Nanobody variants against a bacterial carrier domain-containing protein

The target was a bacterial carrier domain-containing protein: MDKGEIAAVVRRELQRIAPEADIEALDPDGDVREELDIDSMDLLRFVTALDAELGVSVPESDYRRIATVRGCTDYLAEKLAQRAAQRAAQGRR

The starting binder was a nanobody, numbered sequentially like the target: DVQLVESGGGLVQPGGSLRLSCAASGFTDYLIAMGWFRQAPGKEREFIGAIFVSGGDTYYAVSEKGRFTISRDNSKNTLYLQMNSLRPEDTAVYYCAAQVRVDGTISDPSDYDYWGQGTLVTVSS

The two are predicted to dock like this:
């Protein structure tokens, strides 16, 4: 899974919580809460969906890091890569 | 596309130190990790270590006993390999490589998508 594929997951899950929005036109550096007019319950649904799909739990203390599509993509990539590397180090792959 | 260019190789005496550099250019926003490999004549390409582009966590081959240090300058998109206490057995072509996938094996060269041309390090009296 590369960052392009992670970004596609992020956009798909945003589309589910904002079905009327044009997510493909969304500025990757734009604040998704403001541009999509989503509230804190929508954000919680989004974070829950990311956990279900990617196995990454985003704590509230990290919500500022996922405010944009680019930021969220980078955050998820970091967490997934750290997880893969920890497994390799312990399993001696 | 990403381009990787190594520099800093050369001739060094046993016990000496050398710092290799790898400049990354192009679509570097997609990089997940950067790593160092080496290949001595007649041997397979050997993993040295890697650094994650986000967060900066490092991972080293078990055979590296603290003589080598990997670091990265985020502002210049440059990967470094500091080599200390060099021995003749460290003579090899040293390669910089990059992964764009999060689920790759960090020590497996087949999981690296971009490679530099290599820089020769010779450790000899």
């Amino acid at each position: 899974m590369d960052k392009g594929e992670i970004a596609a997951v992020v956009r798909r899950e945003l589309q589910r919580i904002a079905p009327e929005a044009d997510i493909e036109a969304l500025d990757p550096d734009g604040d998704v809460r403001e541009e999509l007019d989503i509230d804190s319950m929508d954000l919680l649904r989004f974070v829950t969906a990311l956990d279900a799909e990617l196995g990454v739990s985003v704590p509230e203390s990290d919500y500022r890091r996922i405010a944009t599509v680019r930021g969220c993509t980078d955050y998820l990539a970091e967490k997934l890569a750290q997880r893969a590397a920890q497994r390799a180090a312990q399993g001696r792959r | 596309d990403v381009q990787l260019v190594e520099s800093g190789g050369g001739l060094v005496q046993p016990g000496g130190s050398l710092r290799l550099s790898c400049a990354a250019s192009g679509f570097t926003d997609y990089l997940i990790a950067m790593g160092w490999f080496r290949q001595a004549p007649g041997k397979e390409r050997e993993f040295i270590g890697a650094i994650f582009v986000s967060g900066g966590d490092t991972y080293y081959a078990v055979s590296e006993k603290g003589r080598f240090t990997i670091s990265r300058d985020n502002s210049k998109n440059t990967l470094y390999l500091q080599m200390n206490s060099l021995r003749p057995e460290d003579t090899a072509v040293y390669y910089c490589a990059a992964q764009v996938r999060v689920d790759g094996t960090i020590s497996d060269p087949s999981d690296y998508d971009y490679w530099g041309q290599g820089t020769l390090v010779t450790v000899s009296s």

All structures and binding outcomes came from computation, and none was measured.

The first step, G104D, replaced a glycine in the binder's CDR3 that had no stable contact with the target. Against the starting design, the variant won on predicted affinity by a large margin and became the current lead. Asp104 made no stable contact either, so the contacts did not explain the gain. Aspartate may have restricted the loop's flexibility.

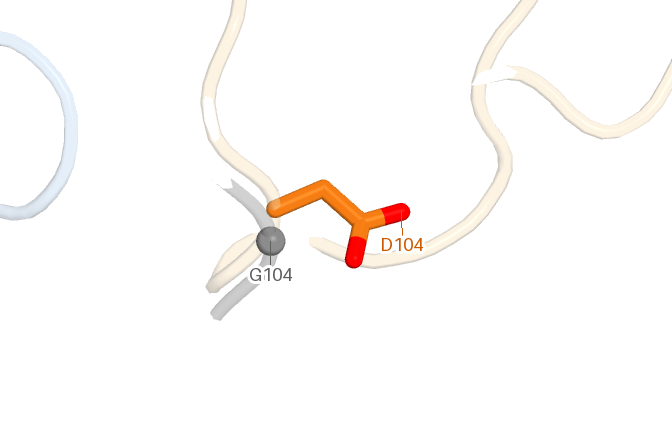
G104D, with the old side chain gray and the new one orange; target residues, blue in close-ups, are too distant to appear here. Only one of the repeated predictions is pictured each time, with dashes for its possible hydrogen bonds; only those that persist from model to model count as bonds in the text.

V102P changed a CDR3 valine that formed a main-chain hydrogen bond with target Met1 and packed against Met1, Ala77, Leu80 and Ala81. The prediction flagged a possible large loss of affinity, and the mutation was dropped. The variant could not be placed reliably on the target. Proline lacks an amide hydrogen and constrains the backbone, which may have spoiled a close fit.

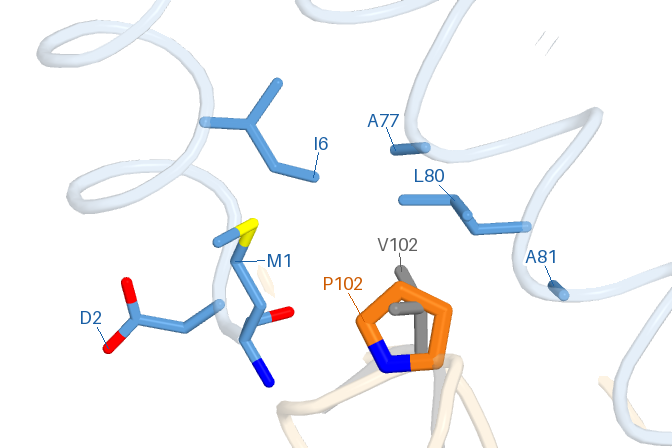
V102P with target Met1, Asp2, Ile6, Ala77, Leu80 and Ala81.

D57S shortened a CDR2 side chain that was hydrogen-bonded to target Gln82. The predicted outcome was essentially no change in affinity, and Asp57 stayed. Ser57 only grazed Gln82, suggesting that the hydrogen bond contributed little.

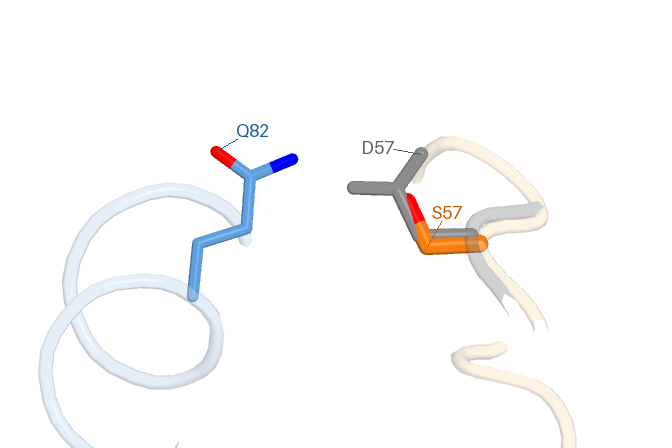
D57S with target Gln82.

V102L enlarged the binder's valine that lay against target Met1, Ala77, Leu80 and Ala81. Against the current lead, the variant lost heavily on predicted affinity and was set aside. No dependable binding mode emerged. Leucine is also hydrophobic but is longer and branches farther from the backbone, so the site probably selected for shape as well as nonpolar character.

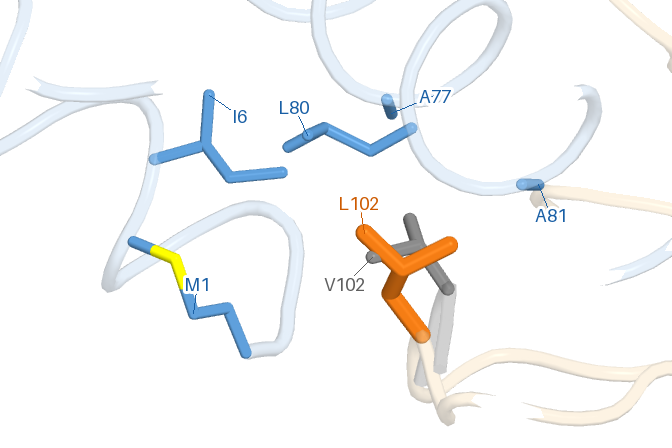
V102L with target Met1, Ile6, Ala77, Leu80 and Ala81.

D103S replaced the CDR3 aspartate that hydrogen-bonded to the backbone of target Met1. Modelling pointed to a possible large affinity loss, so Asp103 was retained. Ser103 lacked that bond and only brushed target Ala84. Binder Val102 also lost its packing against target Met1, Ala77 and Ala81, although binder Ser54 gained a hydrogen bond to target Glu78. The aspartate probably helped seat the neighbouring valine.

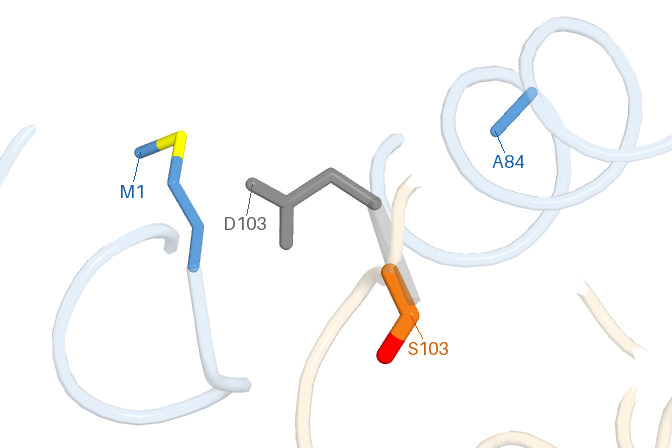
D103S with target Met1 and Ala84.

V102M put a long, flexible side chain in place of the binder's valine between target Met1 and the helix bearing Ala77, Leu80 and Ala81. The predicted outcome was a large loss of affinity, and valine was kept. The complex could not be modelled with confidence. Like leucine, methionine may have been too long for the space.

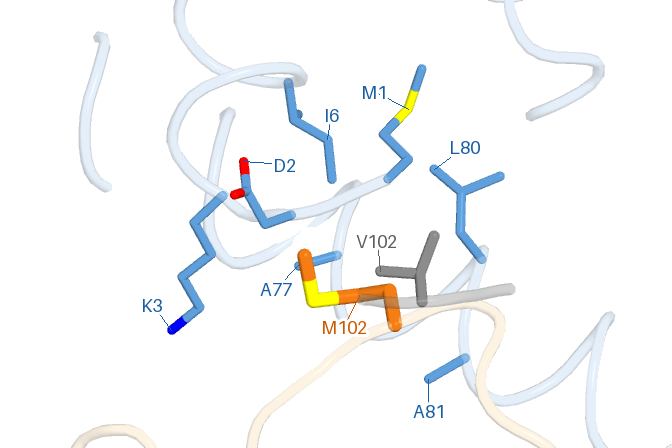
V102M with nearby target residues, including Met1, Ala77, Leu80 and Ala81.

S54E changed a CDR2 serine that had only marginal contact with target Lys3, Asp74 and Glu78. The variant beat the current lead on predicted affinity, and S54E was carried forward with G104D. Glu54 formed a salt bridge with Lys3 and packed against Asp74 and Glu78. Reaching the lysine apparently outweighed the cost of bringing a negative charge close to Asp74.

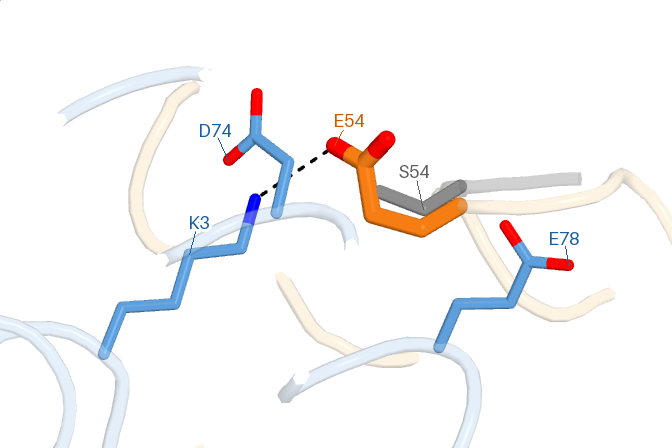
S54E with target Lys3, Asp74 and Glu78.

D103L exchanged the binder's aspartate, still bonded to the backbone of target Met1, for a nonpolar residue of similar shape. The calculation flagged a possible steep fall in affinity, and the mutation was rejected. No reliable pose was obtained. Leucine's side chain cannot accept a hydrogen bond, so this result, with D103S, suggested a need for the carboxylate.

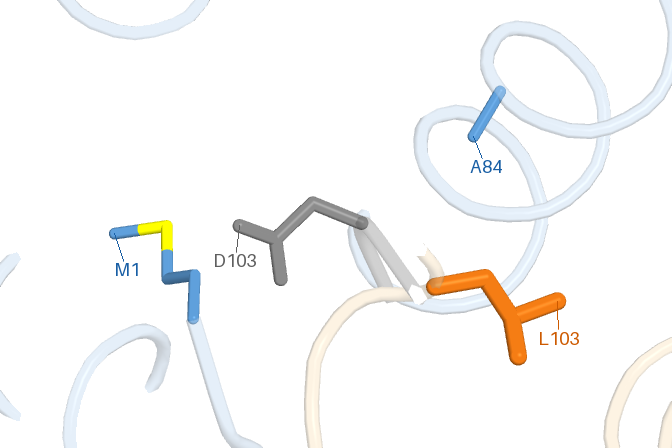
D103L laid onto the earlier design's pose, with target Met1 and Ala84.

Y30S removed a CDR1 aromatic ring that only skimmed target Lys3 and Gly4. A large loss of affinity was predicted, and Tyr30 stayed. The variant had no well-defined position on the target. The tyrosine's sparse contacts did not account for this, though its ring may have supported the conformation of CDR1.

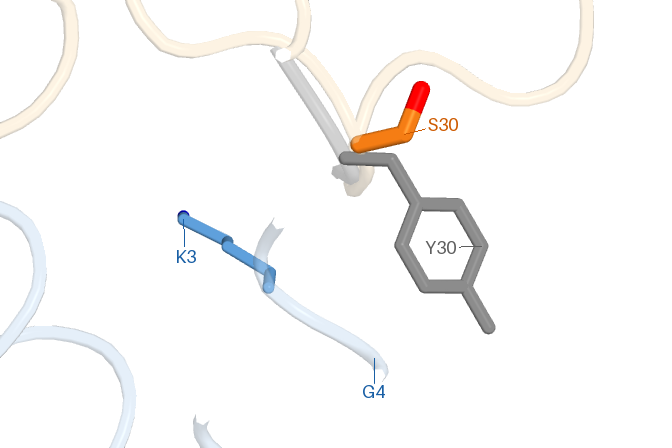
Y30S laid onto the earlier design's pose, with target Lys3 and Gly4.

F52L replaced a CDR2 phenylalanine that rested on Ala81 and Ala85 of the target helix. The variant won against the current lead on predicted affinity, and F52L joined S54E and G104D. Leu52 kept the contact with Ala81 and packed against target Gln82 in place of Ala85. The smaller hydrophobic side chain may have fitted the helix surface more comfortably.

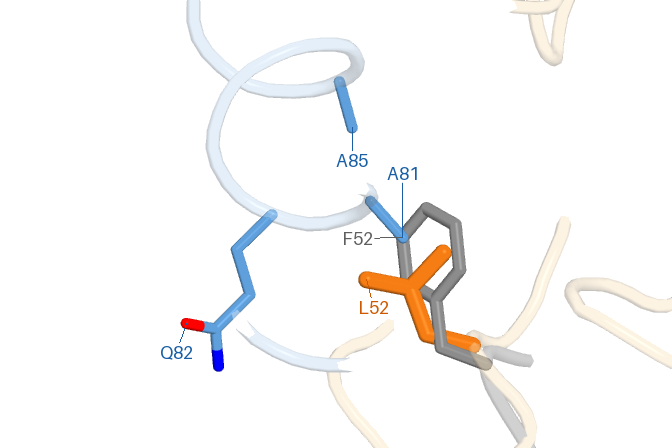
F52L with target Ala81, Gln82 and Ala85.

L52R substituted arginine for that binder leucine, which touched target Ala81 and Gln82. The prediction signalled a possible large affinity loss, and Leu52 was retained. The binding mode became uncertain. A long, charged side chain was probably poorly suited to an alanine-rich patch that offered little compensation for shedding its water.

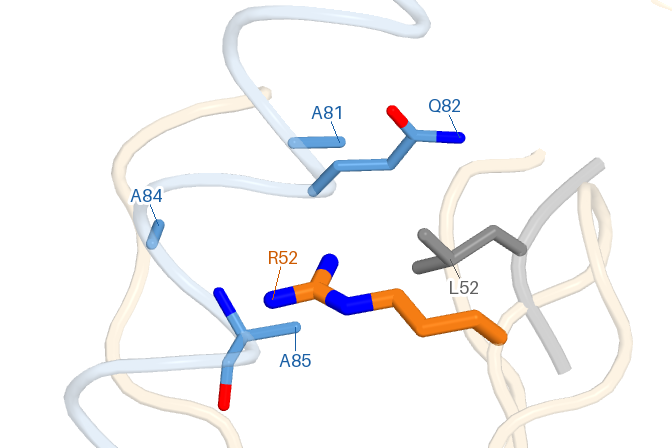
L52R with target Ala81, Gln82, Ala84 and Ala85.

D29E lengthened a CDR1 residue whose backbone hydrogen-bonded to target Lys3. Its salt bridge with target Arg70, seen in the starting design, was absent from the current lead. The predicted outcome was about the same affinity, and Asp29 stayed. Glu29 preserved the bond to Lys3, as might be expected of a main-chain interaction.

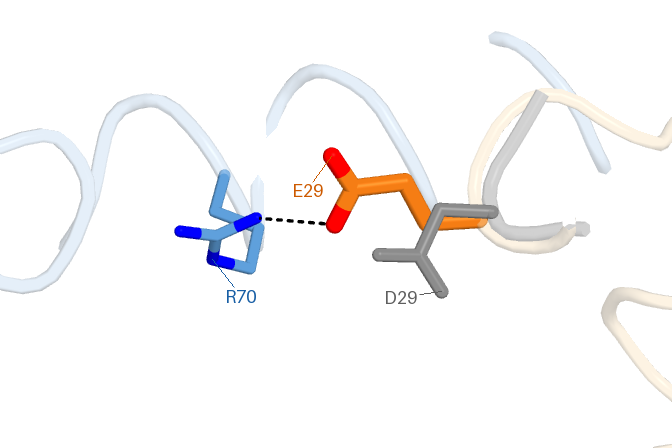
D29E with target Arg70.

L52W placed tryptophan where the binder's leucine met target Ala81 and Gln82. Against the current lead, the variant lost by a wide margin on computed affinity and was discarded. It yielded no trustworthy complex. With leucine ahead of phenylalanine, and both arginine and tryptophan far behind leucine, the position appeared to have limited room.

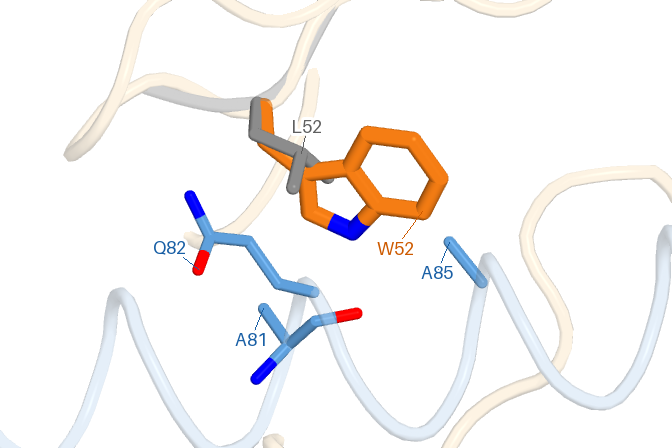
L52W laid onto the earlier design's pose, with target Ala81, Gln82 and Ala85.

D103F introduced an aromatic ring in place of the binder carboxylate that engaged the backbone of target Met1. Modelling flagged a possible large drop in affinity, and the current lead stood. The variant could not be positioned confidently. Neither a small polar residue nor either hydrophobic one had substituted for aspartate, consistent with a specific role for its hydrogen bond.

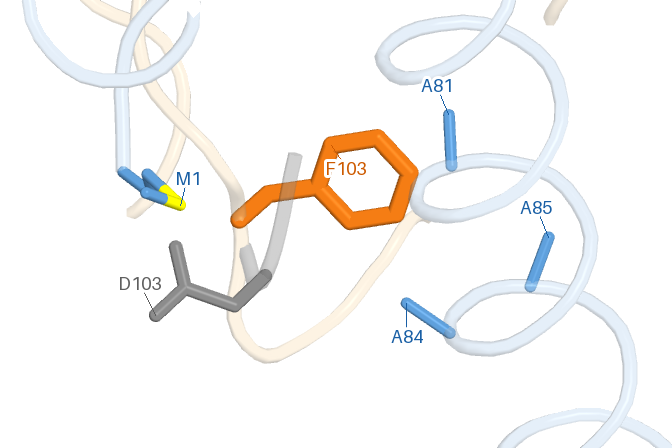
D103F laid onto the earlier design's pose, with target Met1, Ala81, Ala84 and Ala85.

D57I changed the CDR2 aspartate that by then both hydrogen-bonded to and packed against target Gln82. No appreciable change in affinity was predicted, and the mutation was not adopted. Ile57 kept the packing without the bond, while binder Ser107 gained a hydrogen bond to target Arg92. That gain may have compensated, but the similar result with serine suggested a tolerant position.

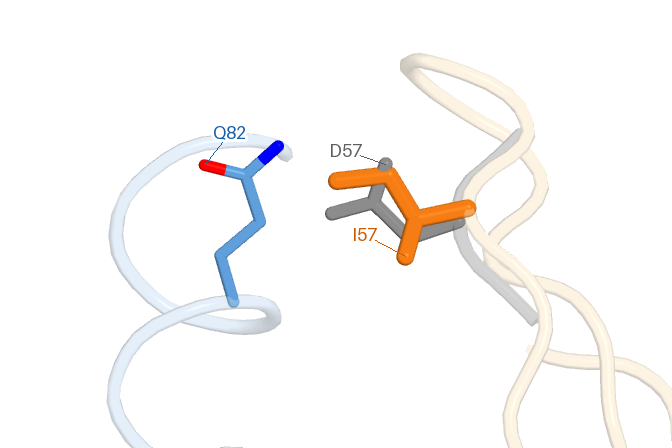
D57I with target Gln82.

G55K added a positively charged side chain at a CDR2 glycine in faint contact with target Glu78. The variant lost to the current lead on predicted affinity, and Gly55 was kept. Lys55 packed against Glu78 but lay near the positive charge of target Arg65. Binder Glu54 also lost its salt bridge with target Lys3 and came close to the negative charge of Glu78. Repulsion and the disturbed salt bridge were plausible causes.

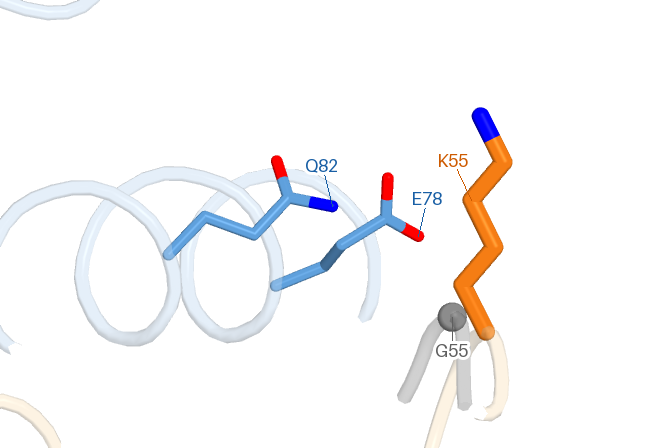
G55K with target Glu78 and Gln82.

L31W enlarged a CDR1 leucine that lightly touched target Lys3. The prediction marked it as possibly neutral for affinity, and Leu31 stayed. Trp31 likewise made little contact with Lys3. Elsewhere, binder Glu54 gained packing against Lys3 and binder Val102 lost it against target Ala81. The added bulk probably lay mostly outside the interface.

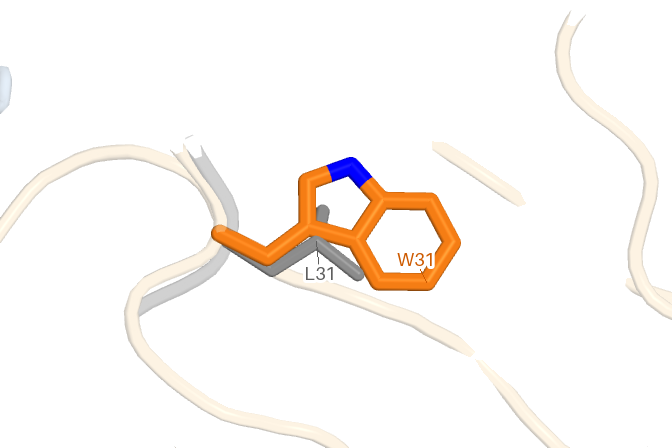
L31W, with no target residue close enough to be drawn.

Y30W put a larger aromatic ring at the CDR1 tyrosine, which just reached target Lys3 in the current lead. The predicted outcome was little or no change in affinity, and tyrosine was retained. Trp30 packed against target Lys3 and Gly4 without evident benefit. Taken with Y30S, this suggested that a bulky ring mattered more than the extent of its contact with the target.

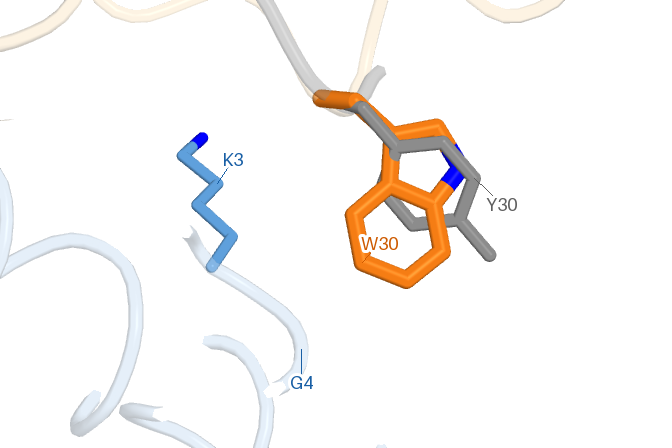
Y30W with target Lys3 and Gly4.

V102K introduced a charge at the binder's valine, which still bonded to the main chain of target Met1 and sat against Met1, Ala77, Leu80 and Ala81. Against the current lead, the variant lost heavily on predicted affinity and was not kept. Its placement on the target was unresolved. Lysine probably combined the excess length of leucine and methionine with the cost of burying a charge.

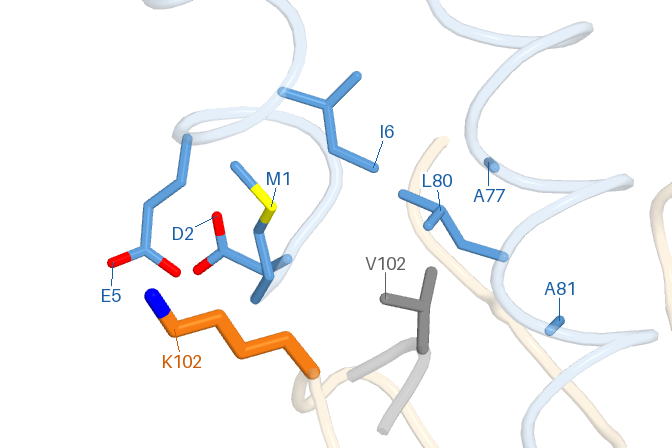
V102K laid onto the earlier design's pose, with target residues including Met1, Ala77, Leu80 and Ala81.

The best design overall was F52L/S54E/G104D, which had a confidently modelled interface and ranked far above the start in predicted affinity: DVQLVESGGGLVQPGGSLRLSCAASGFTDYLIAMGWFRQAPGKEREFIGAILVEGGDTYYAVSEKGRFTISRDNSKNTLYLQMNSLRPEDTAVYYCAAQVRVDDTISDPSDYDYWGQGTLVTVSS

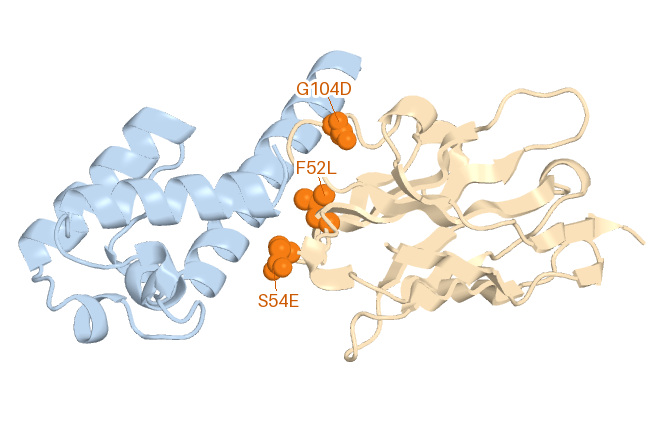
The final complex, with the target pale blue, the binder pale orange and the side chains of F52L/S54E/G104D as orange spheres.

Overall, the predictions favored a binder that gripped both the start of the target chain and the helical surface from Asp74 to Ala85. In CDR3, they favored compact Val102 against target Met1, Ala77, Leu80 and Ala81, and the Asp103 carboxylate at the backbone of Met1. Binder Asp104 was strongly preferred to glycine despite having no steady contact. In CDR2, they favored medium-sized, hydrophobic Leu52 against target Ala81 and Gln82, and acidic Glu54, long enough to reach target Lys3. In CDR1, they favored an aromatic residue at position 30.

The final model also had binder Arg101 against target Met1 and salt-bridged to Glu5, binder Ile32 against target Lys3, and binder Tyr59 and Ile106 against target Ala85, but these positions were not varied. Binder positions 29, 31 and 57 tolerated the mutations tried. The binder changes that the predictions disfavored were proline or longer side chains at 102, loss of the carboxylate at 103, arginine or tryptophan at 52, serine at 30 and lysine at 55.